# A nanobody against the cupin domain of an archaeal phosphomannose isomerase

A histidine sits in a loop of the target, offering both a flat ring for packing and nitrogens for hydrogen bonding. It belongs to the C-terminal cupin domain of a type II phosphomannose isomerase from a Candidatus Woesearchaeota archaeon, and the binder is a 116-residue nanobody. All structures and binding outcomes here are computed predictions, not laboratory measurements.

Target sequence: MKNQDFYSEKRPWGGYTLFADNEQCSVKILEVSGQLSLQSHNYREESWYVVSGKVEVLLGPVFADLDEIKKNLETVELNVGENIFIPVKHIHTMKNLGEKSALILEVSKGEYKEDDIIRYEDIYGRVK

Starting nanobody: EVQLVESGGGQVETGGSLRLSCQASGSISDMYMMAWFRQRPGKEREFVATIFRKRSGTTYGSSVKGRFTISRDNAKSTVYLQMNSLKPEDTAVYYCYALYKGSGSWGQGTQVTVSS

Numbering runs sequentially along each chain, without an antibody scheme. Initially, the nanobody's F47, T50, F52 and T59 surround that histidine, H90. Its Y32, R53 and K54 meet the target's E74, while CDR3 lies along target residues N83 to F85. Each round edits the template, meaning the best design so far.

## Round 1: T50V/L99I

T50V/L99I is predicted to weaken binding sharply. In the template, T50 of CDR2 hydrogen-bonds to the target's H90, and L99 of CDR3 rests against its I84. Valine lacks the hydroxyl, and isoleucine branches closer to the backbone. Either could matter, but the variant has no reliable placement to inspect.

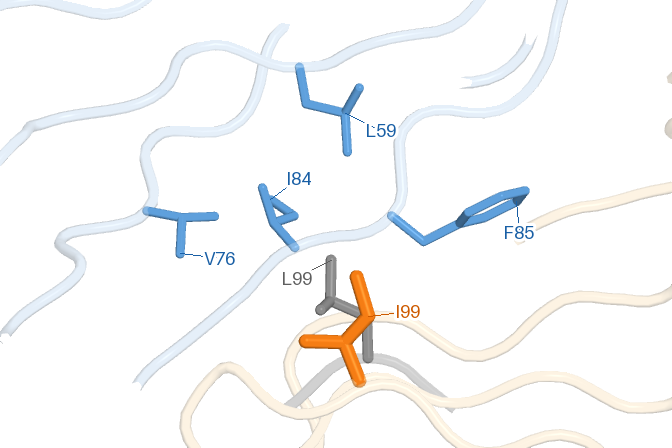
L99I near target L59, V76, I84 and F85, with the old side chain gray, the new one orange and the target's residues blue. Throughout, dashed lines are the polar contacts of just the one model drawn; the description keeps to bonds found in a majority of the models.

## Round 2: T50F/Y97L

T50F/Y97L underperforms badly in silico. Phenylalanine replaces the hydrogen bond to target H90 with bulk, while leucine removes the CDR3 ring that lay against target F85. The complex cannot be modelled with confidence, and the two edits cannot be separated.

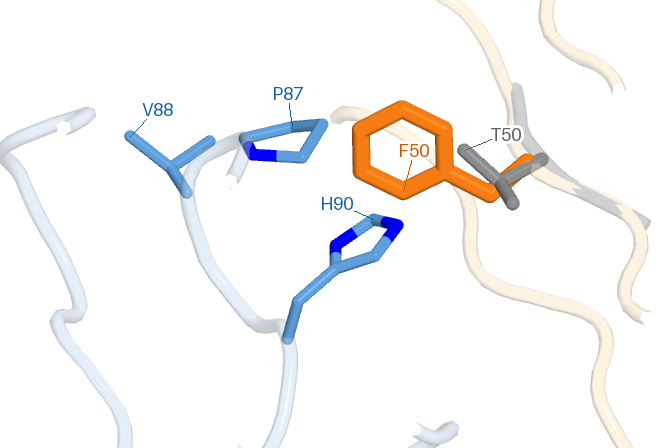
T50F overlaid on the template's pose, with target P87, V88 and H90.

## Round 3: F52I/G102A

A large reduction in affinity is expected from F52I/G102A. The CDR2 ring of F52 spans the target's L59, G60, P61 and H90, a surface that isoleucine might cover poorly. Alanine restricts a CDR3 glycine whose backbone bonds to that of target N83. With no trustworthy pose, the cause stays open.

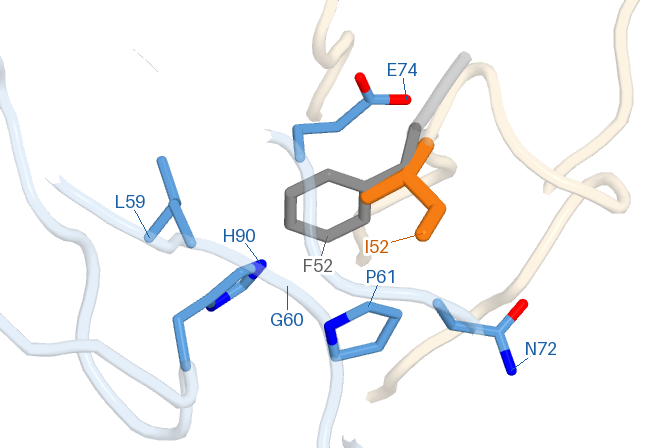
F52I beside target L59, G60, P61, N72, E74 and H90.

## Round 4: Y32N/M33L

Y32N/M33L is predicted to strengthen binding and becomes the template. In CDR1, Y32 leaned on the target's E74 and V76, whereas N32 hydrogen-bonds to E74. Position 33 trades contact with target P87 for L59. Elsewhere, T59 gains a bond to the backbone of target K89, R55 leaves target K71, and G102 loses its backbone bond. An amide suits a carboxylate partner, though neither edit can claim the gain alone.

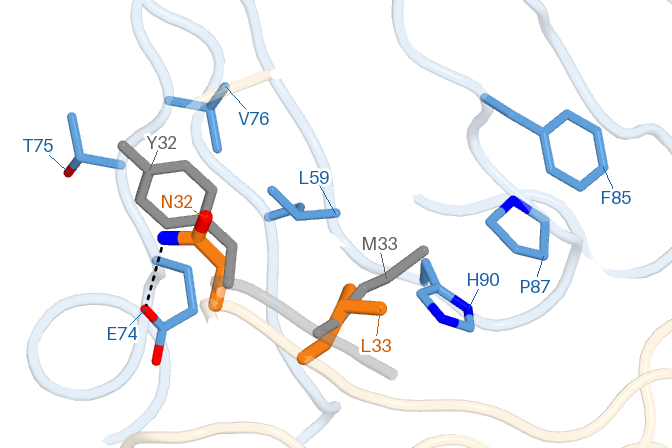
Y32N/M33L among target L59, E74, T75, V76, F85, P87 and H90.

## Round 5: N32Q

N32Q is expected to reduce affinity. The longer amide still touches the target's E74 and lies against V76, but its hydrogen bond moves from E74 to the backbone of T75. The nanobody's L99 also loses contact with target I84. Asparagine appears to have the better reach for E74, and it stays.

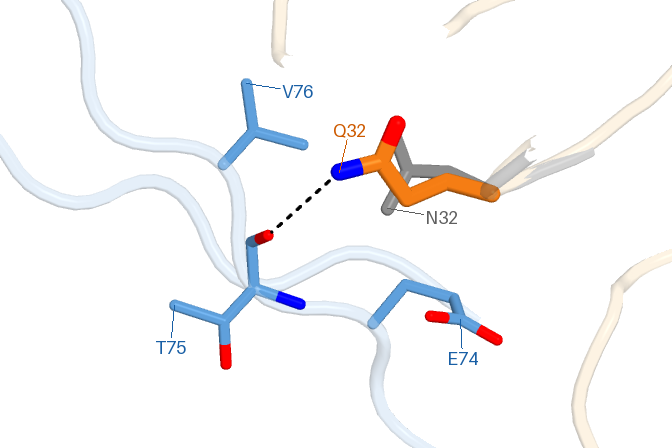
N32Q with target E74, T75 and V76.

## Round 6: F52W/R53F

F52W/R53F falls far below the template in silico. Tryptophan enlarges the ring lying on target P61 and H90, and phenylalanine cannot keep the salt bridge from R53 to target E74. Crowding and lost charge are both plausible causes, but no dependable complex emerges.

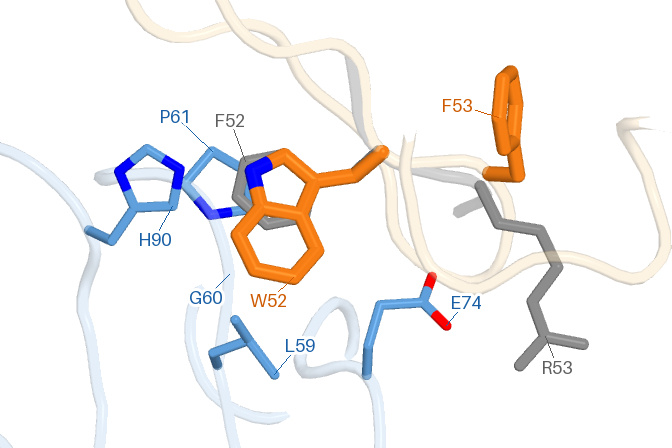
F52W/R53F superimposed on the template's pose, with target L59, G60, P61, E74 and H90.

## Round 7: N32S/K54N

Predicted binding is much weaker with N32S/K54N. Serine may be too short to keep the bond from N32 to target E74. K54, in CDR2, runs along the target's N72 to E74 and bonds to the L73 backbone, a reach that asparagine probably lacks. The variant's position is too uncertain to confirm either idea.

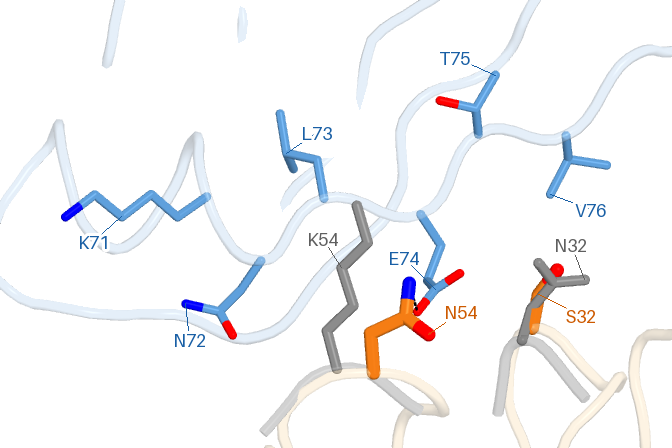
N32S/K54N near target K71 through V76.

## Round 8: T59S

T59S underperforms in silico. Serine preserves the hydrogen bond from this CDR2 position to the backbone of target K89, but the packing against H90 disappears. Threonine's methyl group therefore seems to contribute alongside its hydroxyl.

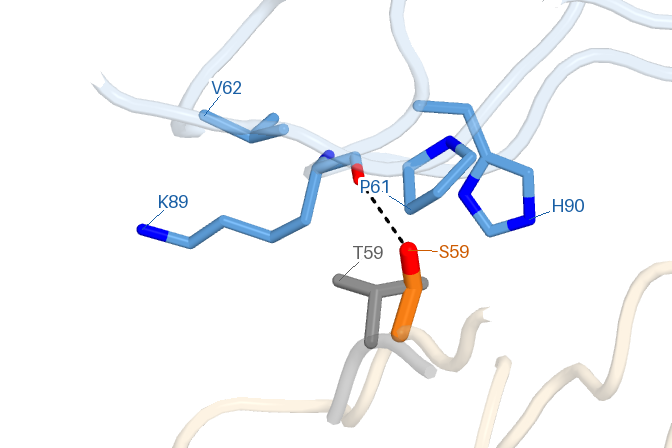
T59S beside target P61, V62, K89 and H90.

## Round 9: R53Y/G102F

R53Y/G102F is expected to reduce affinity greatly, and its docking is unresolved. Tyrosine gives up the salt bridge to target E74. Phenylalanine puts a large ring where glycine only grazed the target's V76, L78 and N83, possibly in too little space. Either edit could be responsible.

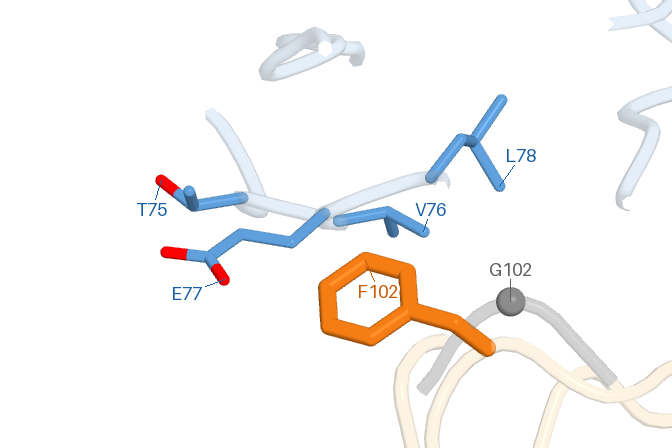
G102F laid onto the template's pose, with target T75, V76, E77 and L78.

## Round 10: T50D/T59D

T50D/T59D is predicted to weaken binding severely, with no credible complex. The template's threonines both touch target H90, with T50 bonding to it and T59 to the K89 backbone. Aspartates bring charges that may be costly to shield from water, and they cannot donate hydrogen bonds as hydroxyls do.

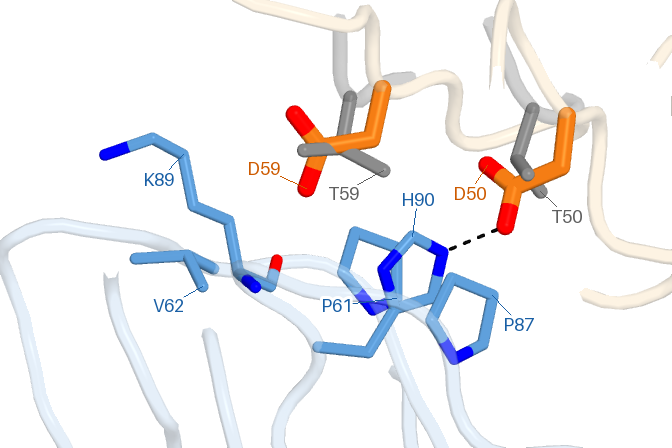
T50D/T59D around target P61, V62, P87, K89 and H90.

## Round 11: S56G/G104Q

S56G/G104Q outperforms the template in silico, and both edits are carried forward. Position 56 in CDR2 has no lasting target contact before or after. G104 in CDR3 had none either, but glutamine hydrogen-bonds to both the side chain and the backbone of target N83. This pairing is the likelier source of the gain, although glycine could help CDR2 turn.

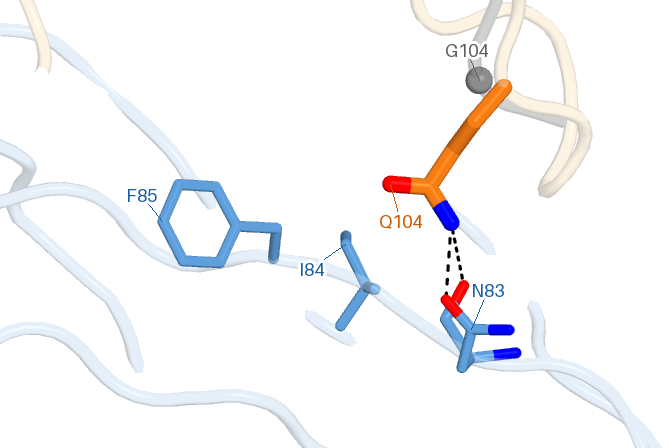
G104Q with target N83, I84 and F85.

## Round 12: T59D

On its own, T59D is expected to cause a steep loss of affinity. Threonine's bond to the target's K89 backbone and its contact with H90 give way to a complex that cannot be placed reliably. Although K89 is a lysine, the partner here is its backbone, which may explain why an acid does not help. This edit could account for round 10, leaving the effect of T50D unknown.

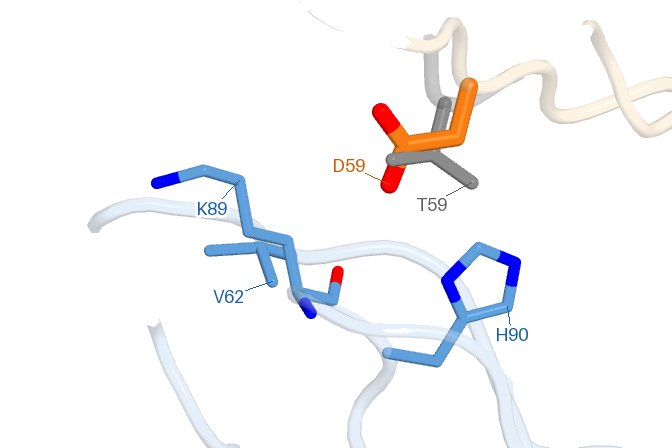
T59D near target V62, K89 and H90.

## Round 13: L99F/G102S

L99F/G102S leaves predicted binding about the same, so the template stands. F99 keeps target I84 and adds V76, while S102 hydrogen-bonds to target E82, which glycine did not reach. However, N32 loses a contact it had picked up with target V76, and Q104 loses its bond to the N83 backbone. The gains and losses may cancel.

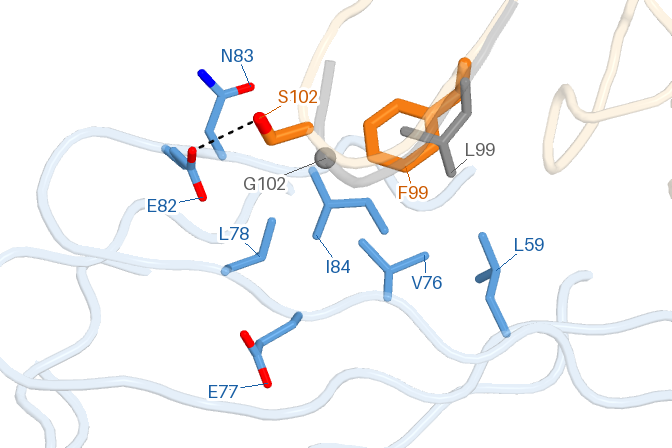
L99F/G102S among target L59, V76, E77, L78, E82, N83 and I84.

## Round 14: G102A

G102A is expected to enhance affinity and joins the template. Glycine only brushed the target's V76 to L78 and N83, whereas alanine settles against E82. N32 again loses target V76, but Q104 keeps both bonds to N83. A methyl group may fill a small gap or steady CDR3. The result also points toward F52I as the problem in round 3, though that template was different.

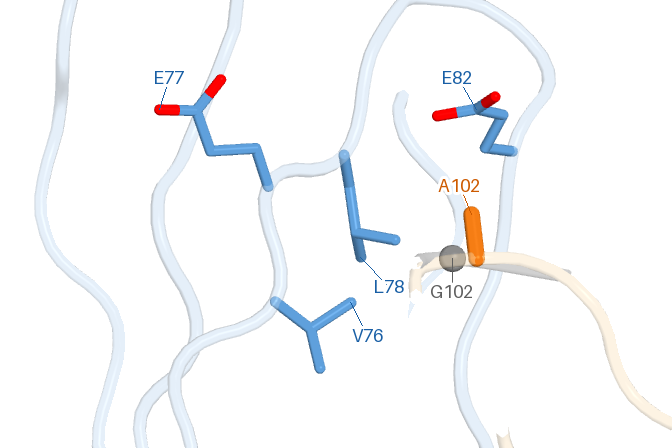
G102A with target V76, E77, L78 and E82.

## Round 15: L33D/Q104W

In silico, L33D/Q104W underperforms by a wide margin. Aspartate places a charge where leucine lightly touched the target's hydrophobic L59, and tryptophan replaces the amide paired with target N83. Both look like poor chemical matches, but no convincing pose is available to tell them apart.

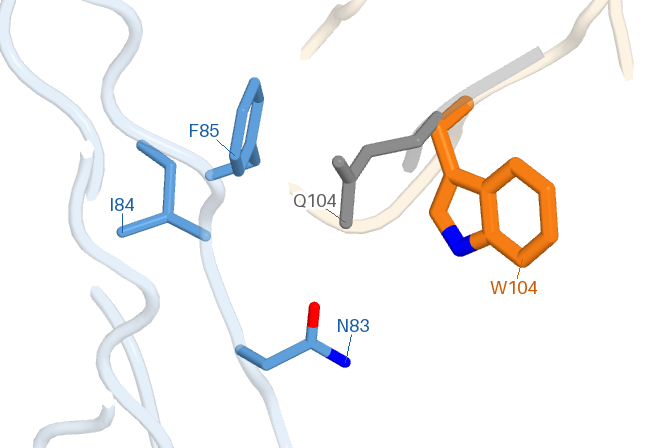
Q104W overlaid on the template's pose, with target N83, I84 and F85.

## Round 16: R53K/R55S

R53K/R55S makes no clear difference to expected affinity and is not adopted. K53 retains the packing and backbone hydrogen bond with target E74, but not the salt bridge. Position 55, also in CDR2, exchanges target K71 for F63 while keeping N72, and K54 stops packing against target L73. The salt bridge thus seems dispensable here, so its loss alone may not explain rounds 6 and 9.

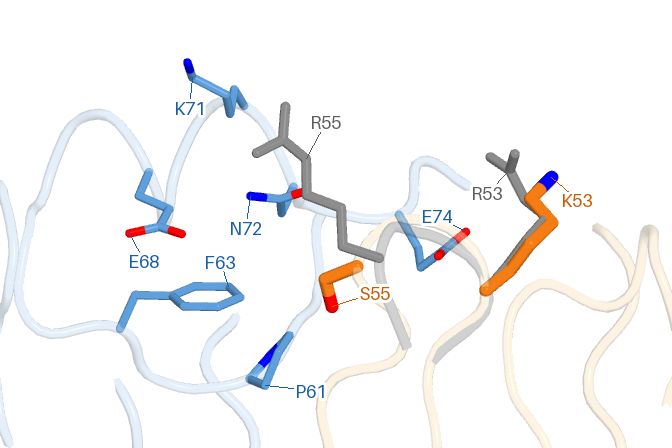
R53K/R55S near target P61, F63, E68, K71, N72 and E74.

## The resulting design

The best design is that of round 14, carrying Y32N/M33L/S56G/G102A/G104Q. It far outperforms the starting nanobody in silico, and its interface is modelled with confidence.

Final nanobody: EVQLVESGGGQVETGGSLRLSCQASGSISDMNLMAWFRQRPGKEREFVATIFRKRGGTTYGSSVKGRFTISRDNAKSTVYLQMNSLKPEDTAVYYCYALYKASQSWGQGTQVTVSS

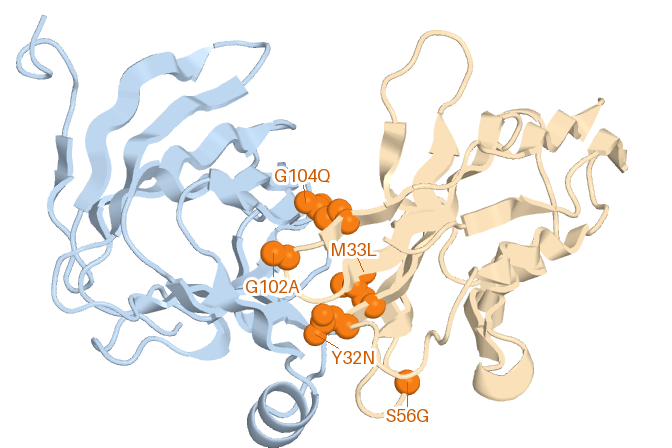
The whole complex, with the target pale blue, the nanobody pale orange and side chains that differ from the start as orange spheres.

## What the target wants

Around the target's P61 and H90, the predictions favor F52 flanked by T50 and T59. The evidence is firmest at 59, where both hydroxyl and methyl appear useful. The framework's F37 and F47 cover the target's F85 to V88, and E44 pairs with target K109, but these were never varied.

At the target's E74, the favored partners are a short amide at 32 and long, basic side chains at 53 and 54. Along its E82 to I84, they are a hydrophobic residue at 99, alanine at 102 and glutamine at 104.

The predictions argue directly against glutamine at 32 and serine or aspartate at 59. They also discourage replacing T50, F52 or K54, introducing aromatic rings at 53, 102 or 104, and placing an acid at 33, though these warnings rest only on paired edits.